Designing a minibinder for an SCP-2 family protein

The surface that this binder covers is mostly helical, with a few loops and a little strand, and it mixes nonpolar side chains with polar and charged ones. It belongs to the target, an SCP-2 sterol transfer family protein from Marinimicrobium. Every structure and outcome here is computed, and none comes from a measurement.

Target sequence: MTTMQSHSASFRPSLPRLTQCAKVAQPLIPETIRRHTLGVGLNHTFSKALRRGELDFLHGRQARITVPDINLDFAVTLLGQRLQVSLKPVASDVTFRADTRSLLQIMAGQVDPDTLFFRRKLAIEGDTELGLELKNFLDSQDPEGLIPPPAYRLITSLLL

Starting minibinder, 63 residues: SLEEDYIRAMSFLVVQYIGLKYAVKDMKAKGASKEAIKIYEDALKIAKELMDELEKEYKKAKQ

Co-folded model of the target and the binder:
């Protein structure tokens, strides 16, 4: 018996209900799986940067990322050579907040994080120096080289 | 709006789908149990099915 499979096969809601179901589907996937999944994704995405020490400024510090319109809220820290993820963090050294479209635009390389910050589409609160270091790191990354081509095409198609 | 709702829902699913694909690959490379891998593969299948259904409903509603 697999609880996650039983919910998708018997229901065909309208588009607004599908968007609500997708938004609240997080309870259907255990928190440990969601945390592990996000952690693996971030570590694969930034594997070269991690090996090069380009994220060393994050050691022992917590950066919170929140995208409220899709209920995404997590914190990242660097311990050893791995990014560690926690969900629904209580505290962080710096918080980045953006909406979904802004997140996708960064991931697709259509707009850099610095531009979104000046347009008030990316909010940075807390430890300003840490926030600027992380933003500068993200500005230095080539999203096309970080994201696998099939996923990159999916993201860019959503922005059309 | 309809388009905004679609983008938000699909974006959530895309992020989950990408992460689940990498998690399954990583678990297989590390020799995780078949039982543990199946849990993640089932979640991956659900995410893909929801993405397909959402896209279909969006195209229908757009016409």
């Amino acid at each position: 018996m697999t609880t996650m499979q039983s919910h998708s096969a018997s229901f065909r809601p309208s588009l607004p209900r599908l968007t609500q179901c997708a938004k609240v589907a997080q309870p259907l996937i255990p928190e440990t799986i969601r945390r592990h999944t996000l952690g693996v994704g971030l570590n694969h995405t930034f594997s070269k940067a991690l090996r090069r020490g380009e994220l060393d400024f994050l050691h022992g510090r917590q950066a919170r990322i929140t995208v409220p319109d899709i209920n995404l809220d997590f914190a990242v820290t660097l311990l050893g050579q791995r990014l560690q993820v926690s969900l629904k963090p209580v505290a962080s050294d710096v918080t980045f907040r953006a909406d979904t479209r802004s997140l996708l635009q960064i991931m697709a390389g259509q707009v850099d994080p610095d531009t979104l910050f000046f347009r008030r589409k990316l909010a940075i609160e807390g430890d300003t120096e840490l926030g600027l270091e992380l933003k500068n790191f993200l500005d230095s990354q080539d999203p096309e080289g970080l994201i696998p081509p099939p996923a990159y095409r999916l993201i860019t198609s959503l922005l059309l | 709006s309809l388009e905004e709702d679609y983008i938000r829902a699909m974006s959530f699913l895309v992020v989950q789908y990408i992460g689940l694909k990498y998690a399954v690959k990583d678990m297989k490379a590390k020799g995780a149990s078949k039982e543990a891998i199946k849990i993640y593969e089932d979640a991956l299948k659900i995410a893909k099915e929801l993405m397909d259904e959402l896209e279909k409903e969006y195209k229908k509603a757009k016409q």

Each trial edits the parent sequence, meaning the best design so far, and is compared with it. Edits always refer to binder residues.

Trial 1. Problem: What happens when S11F replaces a small polar side chain in the binder's first helix with an aromatic ring? Solution: The design ranks far better. The starting design has no reliably predicted placement on the target, whereas Phe11 now settles against the target's Ile70, Thr100, Leu103 and Leu104. This largely nonpolar patch probably gives the ring an anchoring site that serine is too small and polar to fill. S11F is carried forward.

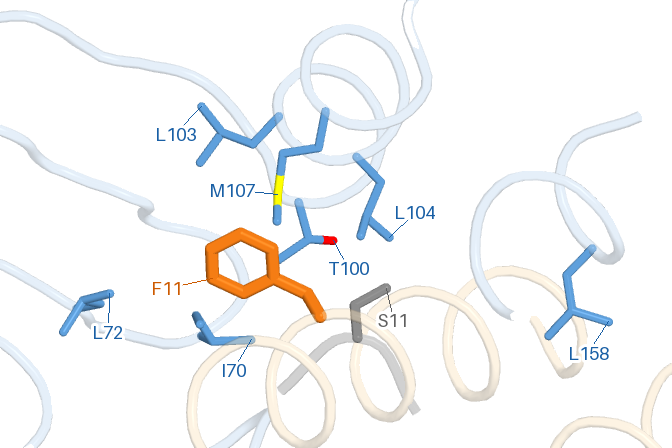
S11F, with the old side chain in gray, the new one in orange and target residues in blue, including Ile70, Thr100, Leu103 and Leu104. Here and below, any dashes link polar atoms that lie close in one sampled model; the text counts only contacts that most of the models share.

Trial 2. Problem: How does the design fare with R8K+I18W, both in the first helix? Solution: It ranks worse. Unlike Arg8, Lys8 avoids the like charge of the target's Lys23, and it adds Thr100 while keeping Asp69 and Ile70. Trp18 keeps the target's Pro148 and Ala151 but trades Ile147 for Pro150. The binder shifts, and its Glu3 loses a salt bridge to the target's Arg101. The bulky tryptophan may force that movement, but the two edits cannot be separated.

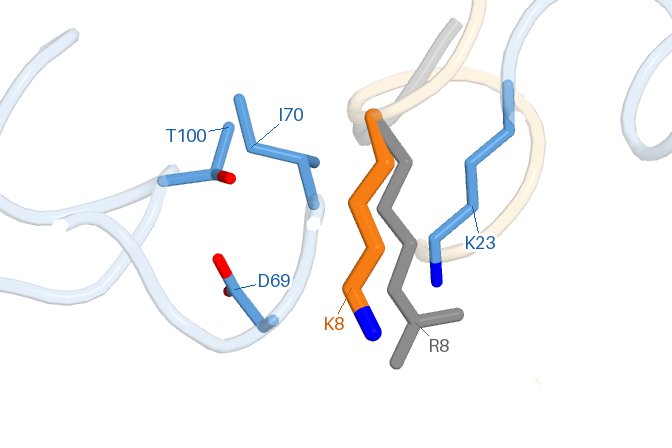
R8K beside the target's Lys23, Asp69, Ile70 and Thr100.

Trial 3. Problem: What comes of placing two methionines in the first helix with V14M+A23M? Solution: The modelled interface deteriorates sharply. Val14 rests on the target's Ala151 and Ile155, while Met14 leaves Ile155 and reaches Leu104, Ile147 and Pro148. Met23 presses on the target's His36 and Thr37, which Ala23 only grazes. The binder moves, suggesting that at least one site lacks room for a longer side chain.

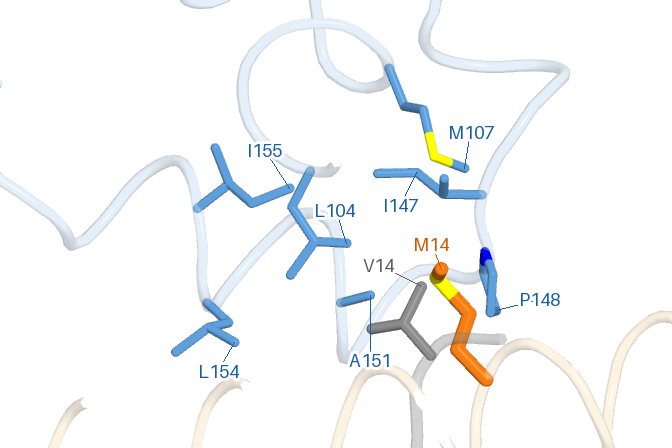
V14M among target residues including Leu104, Ile147, Pro148, Ala151 and Ile155.

Trial 4. Problem: What is the effect of A9I+K48N, one edit in each helix? Solution: The ranking is about the same, so the parent sequence stays. Ile9 adds the target's Leu15 and Leu18 to alanine's contact with Thr19, but the binder's Phe12 and Leu13 lose Leu18, so gains and losses may cancel. Neither lysine nor asparagine at position 48 touches the target consistently here.

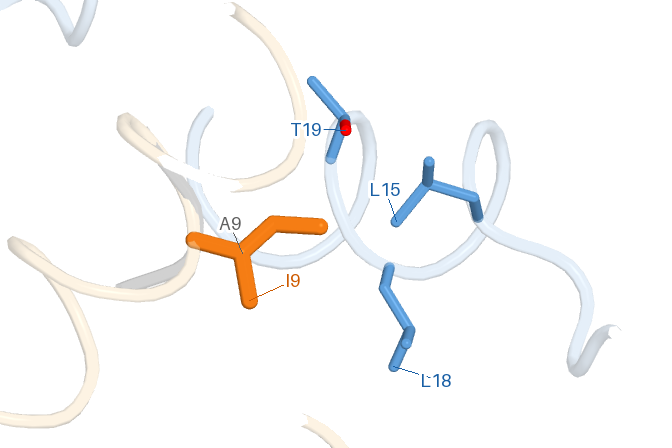
A9I with the target's Leu15, Leu18 and Thr19.

Trial 5. Problem: How does the interface respond when M51A shortens a side chain in the second helix? Solution: The design ranks far worse. Met51 lies against the target's Ala151 and Leu154, whereas Ala51 scarcely reaches Leu154, and the binder changes position. Methionine seems to supply nonpolar contact that steadies the second helix.

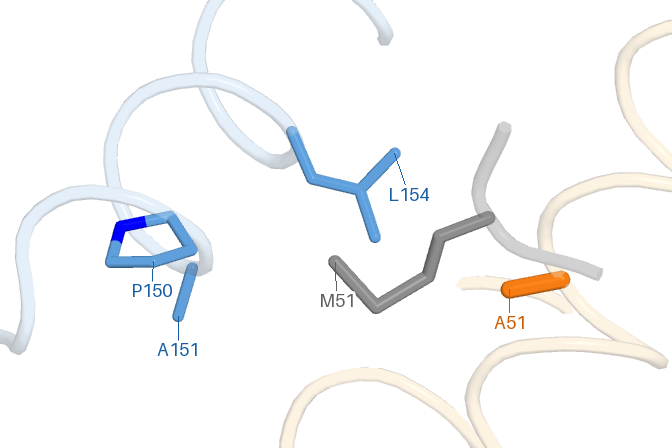
M51A facing the target's Pro150, Ala151 and Leu154.

Trial 6. Problem: What follows when Y22K swaps a ring in the first helix for a flexible, charged chain? Solution: The modelled interface deteriorates greatly. Tyr22 contacts the target's His44 and Pro148, while Lys22 contacts Val40 and His44. The binder's Met27 also loses the target's His36. A flat ring probably suits the histidine surface better than lysine does.

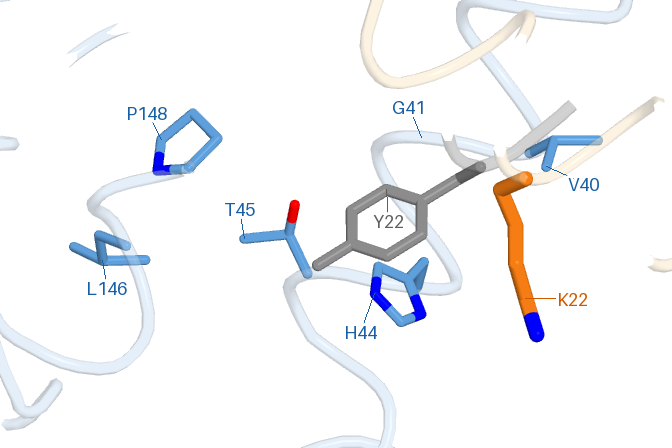
Y22K near target residues including Val40, His44 and Pro148.

Trial 7. Problem: Where does M51W, which enlarges that second-helix side chain, leave the design? Solution: It ranks far worse. Trp51 touches the same target residues as methionine, Ala151 and Leu154, but the binder is displaced. Its Phe12 and Leu13 come off the target's Leu18, and its Tyr17 comes off Ala151. Taken with M51A, this suggests a site suited to a medium-sized, flexible side chain.

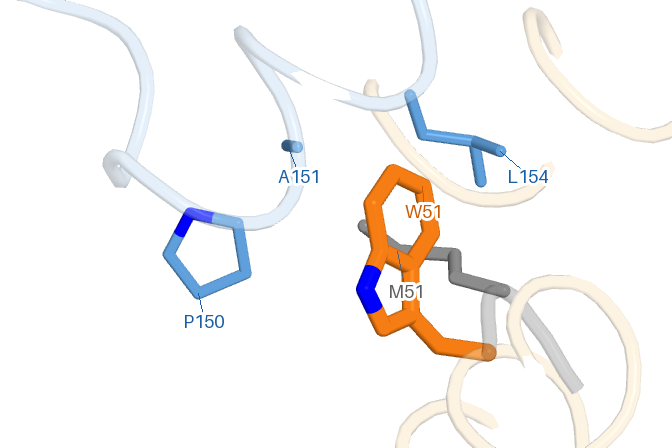
M51W with the target's Pro150, Ala151 and Leu154.

Trial 8. Problem: What does trimming a first-helix methionine with M10A do? Solution: The modelled interface improves. Met10 touches the target's Leu104, Leu154 and Leu158, and Ala10 keeps only Leu154. However, the binder's Ile7, Met51 and Glu55 gain the target's Leu158, Pro150 and Ser157, respectively. A small residue here probably lets the surrounding side chains settle closer. M10A joins S11F in the parent sequence.

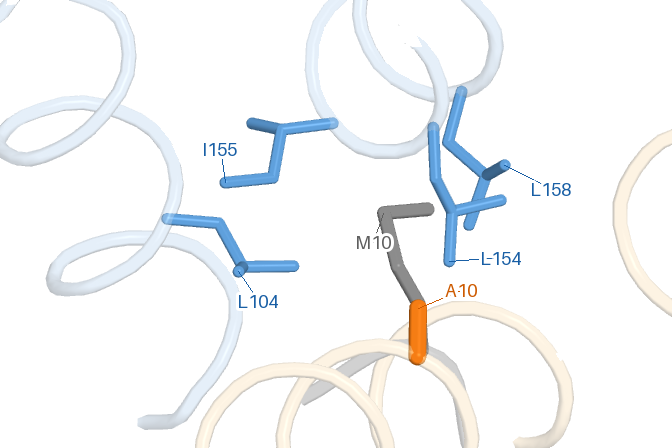
M10A opposite the target's Leu104, Leu154, Ile155 and Leu158.

Trial 9. Problem: How does Y6L+L54W rank, removing a ring from the first helix and adding one to the second? Solution: It ranks worse. Tyr6 only brushes the target's Leu158, while Leu6 meets Leu15. Position 54 leaves that Leu15 for the target's Leu18, Leu154 and Leu158. Meanwhile the binder's Ala10 and Glu55 lose Leu154, and Glu55 loses its hydrogen bond to the target's Ser157. Tryptophan may crowd out its neighbours, though Y6L could also contribute.

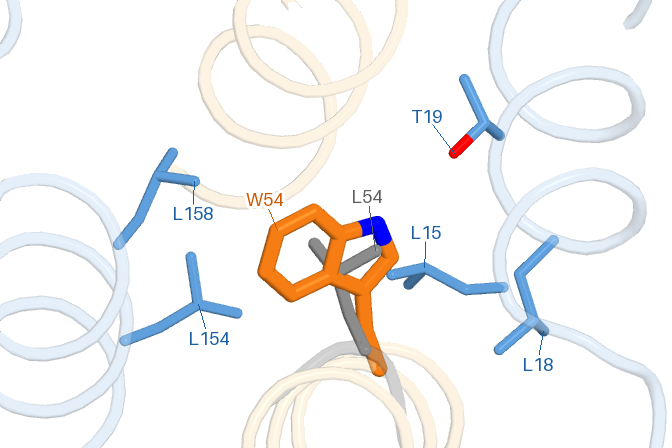
L54W among the target's Leu15, Leu18, Thr19, Leu154 and Leu158.

Trial 10. Problem: What happens when E53V removes a negative charge from the second helix? Solution: The ranking is essentially unchanged, and the edit is not kept. Glu53 forms a salt bridge with the target's Arg12, while Val53 has no lasting target contact. The bridge appears dispensable, perhaps because the binder's Glu49 also pairs with that arginine.

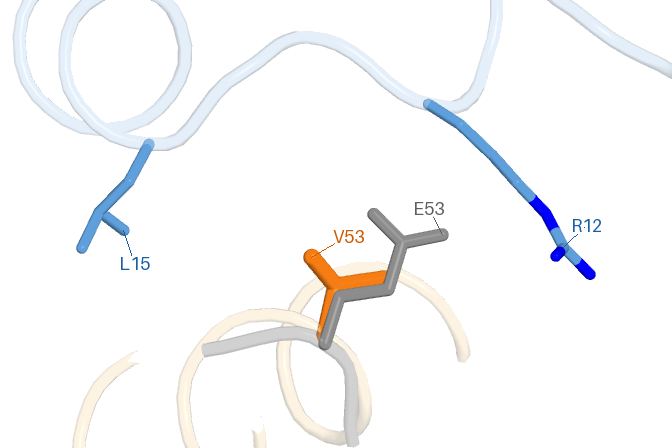
E53V beside the target's Arg12 and Leu15.

Trial 11. Problem: How does a larger ring in the first helix, from Y22W, compare? Solution: It ranks about level with the parent sequence, which is retained. Trp22 lies against the target's His44 just as Tyr22 does. Set beside Y22K, this suggests that an aromatic face matters more here than tyrosine's hydroxyl.

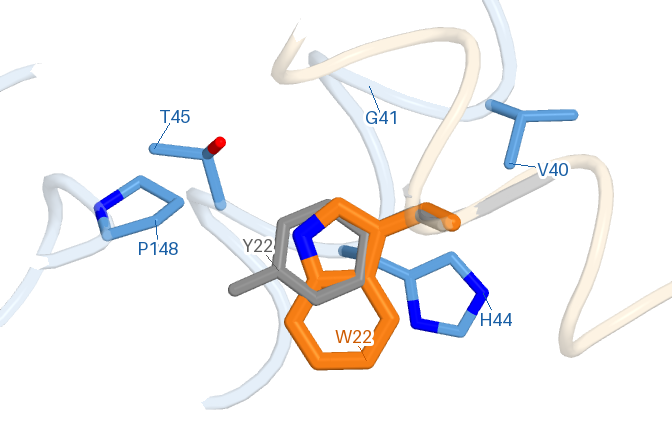
Y22W with target residues including Val40, His44 and Pro148.

Trial 12. Problem: What results when Y40N puts a short amide in place of a second-helix ring? Solution: The ranking holds about steady, and the edit is left out. Tyr40 hydrogen-bonds to the target's His36 and leans on both His36 and Thr37, whereas Asn40 makes no stable contact. The binder's Leu20 also loses Thr37, while its Tyr17 gains the target's Pro148. Even a hydrogen-bonded residue can apparently contribute little overall.

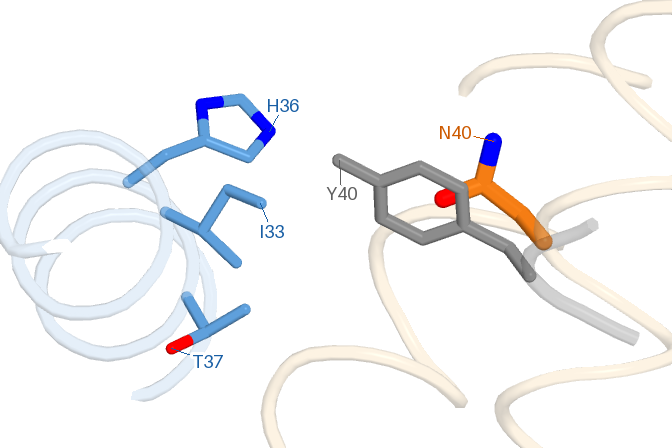
Y40N next to the target's Ile33, His36 and Thr37.

Trial 13. Problem: What about a flexible, nonpolar side chain at the same place, with Y40M? Solution: Again the design ranks about the same, and the parent sequence stands. Met40 also gives up tyrosine's contacts with the target's His36 and Thr37. The binder's Asp26 gains a hydrogen bond to the target's His44, and its Tyr17 again gains the target's Pro148. Adjustments elsewhere may compensate in both variants.

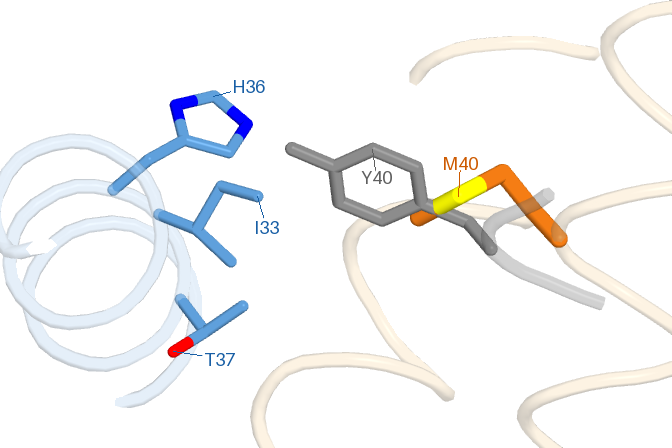
Y40M alongside the target's Ile33, His36 and Thr37.

Trial 14. Problem: How does R8F+Y22I, which makes the first helix more hydrophobic, affect the design? Solution: The modelled interface deteriorates markedly. Phe8 keeps the target's Asp69 and Ile70, adds Thr100 and removes the positive charge near Lys23. Ile22 keeps the target's His44 and adds Val40. The binder's Tyr58 loses its hydrogen bond to the backbone of the target's Leu158. Loss of the ring at position 22 would fit the earlier variants, but R8F may share the responsibility.

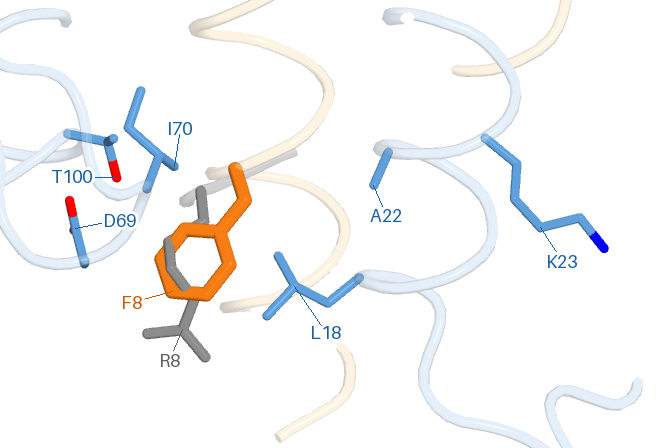
R8F near target residues including Lys23, Asp69, Ile70 and Thr100.

Trial 15. Problem: What does E49P do in the second helix? Solution: The design ranks worse. Glu49 makes a salt bridge with the target's Arg12, and Pro49 has no persistent target contact. Since losing the Glu53 bridge makes little difference, the likelier cause is proline itself, which lacks the backbone hydrogen needed for helical hydrogen bonding. The lost bridge may still play a part.

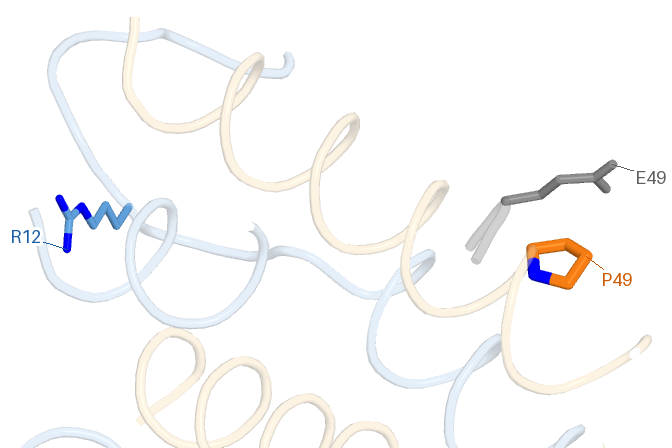
E49P with the target's Arg12.

Trial 16. Problem: What is the outcome of I7Y+F12I, which adds one ring to the first helix and removes another? Solution: The modelled interface improves. Tyr7 keeps isoleucine's contacts with the target's Arg101, Leu104 and Leu158, and exchanges Thr100 for Leu159. Ile12 keeps the target's Ala22 and trades Leu18 and Ala25 for Ile70. The binder's Phe11 gains the target's Met107, although its Glu3 loses the salt bridge to Arg101. A closer fit around Phe11 may explain the gain, which cannot be assigned to either edit alone. Both are carried forward.

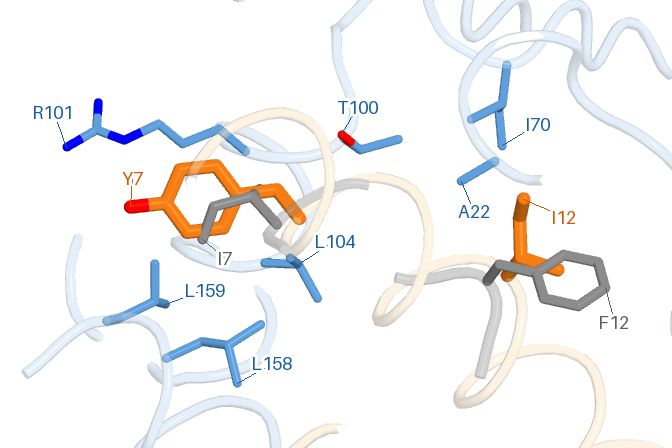
I7Y+F12I with target residues including Ala22, Ile70, Arg101, Leu104, Leu158 and Leu159.

The best design overall carries I7Y+M10A+S11F+F12I. It ranks far better than the start, and its interface is predicted with confidence.

Final sequence: SLEEDYYRAAFILVVQYIGLKYAVKDMKAKGASKEAIKIYEDALKIAKELMDELEKEYKKAKQ

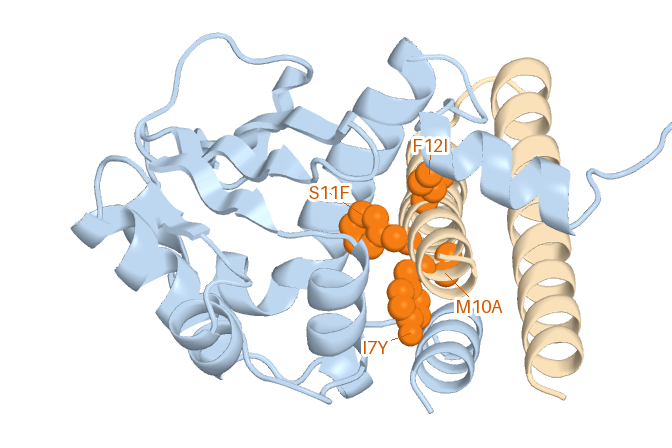
The whole final complex, with the target in pale blue, the binder in pale orange and the side chains that differ from the start as orange spheres.

Against this target, the predictions favor a nonpolar anchor with carefully sized neighbours. The clearest preference is for phenylalanine at binder position 11, set against the target's Ile70, Thr100, Leu103, Leu104 and Met107. Around it, they favor a small alanine at position 10 and the pairing of Tyr7 with Ile12. They also favor methionine at position 51, against the target's Pro150 and Leu154, and an aromatic ring at position 22, against the target's His44. Binder positions 40 and 53 tolerate the replacements tried, despite losing polar contacts.

The predictions disfavor alanine or tryptophan at position 51, lysine at position 22 and proline at position 49. Added bulk at positions 14, 18, 23 and 54, and replacement of the binder's Arg8, also call for caution, although these are tested only in paired edits. A side chain is best judged by how the whole binder sits afterwards, since one that reaches more of the target can cost its neighbours their contacts.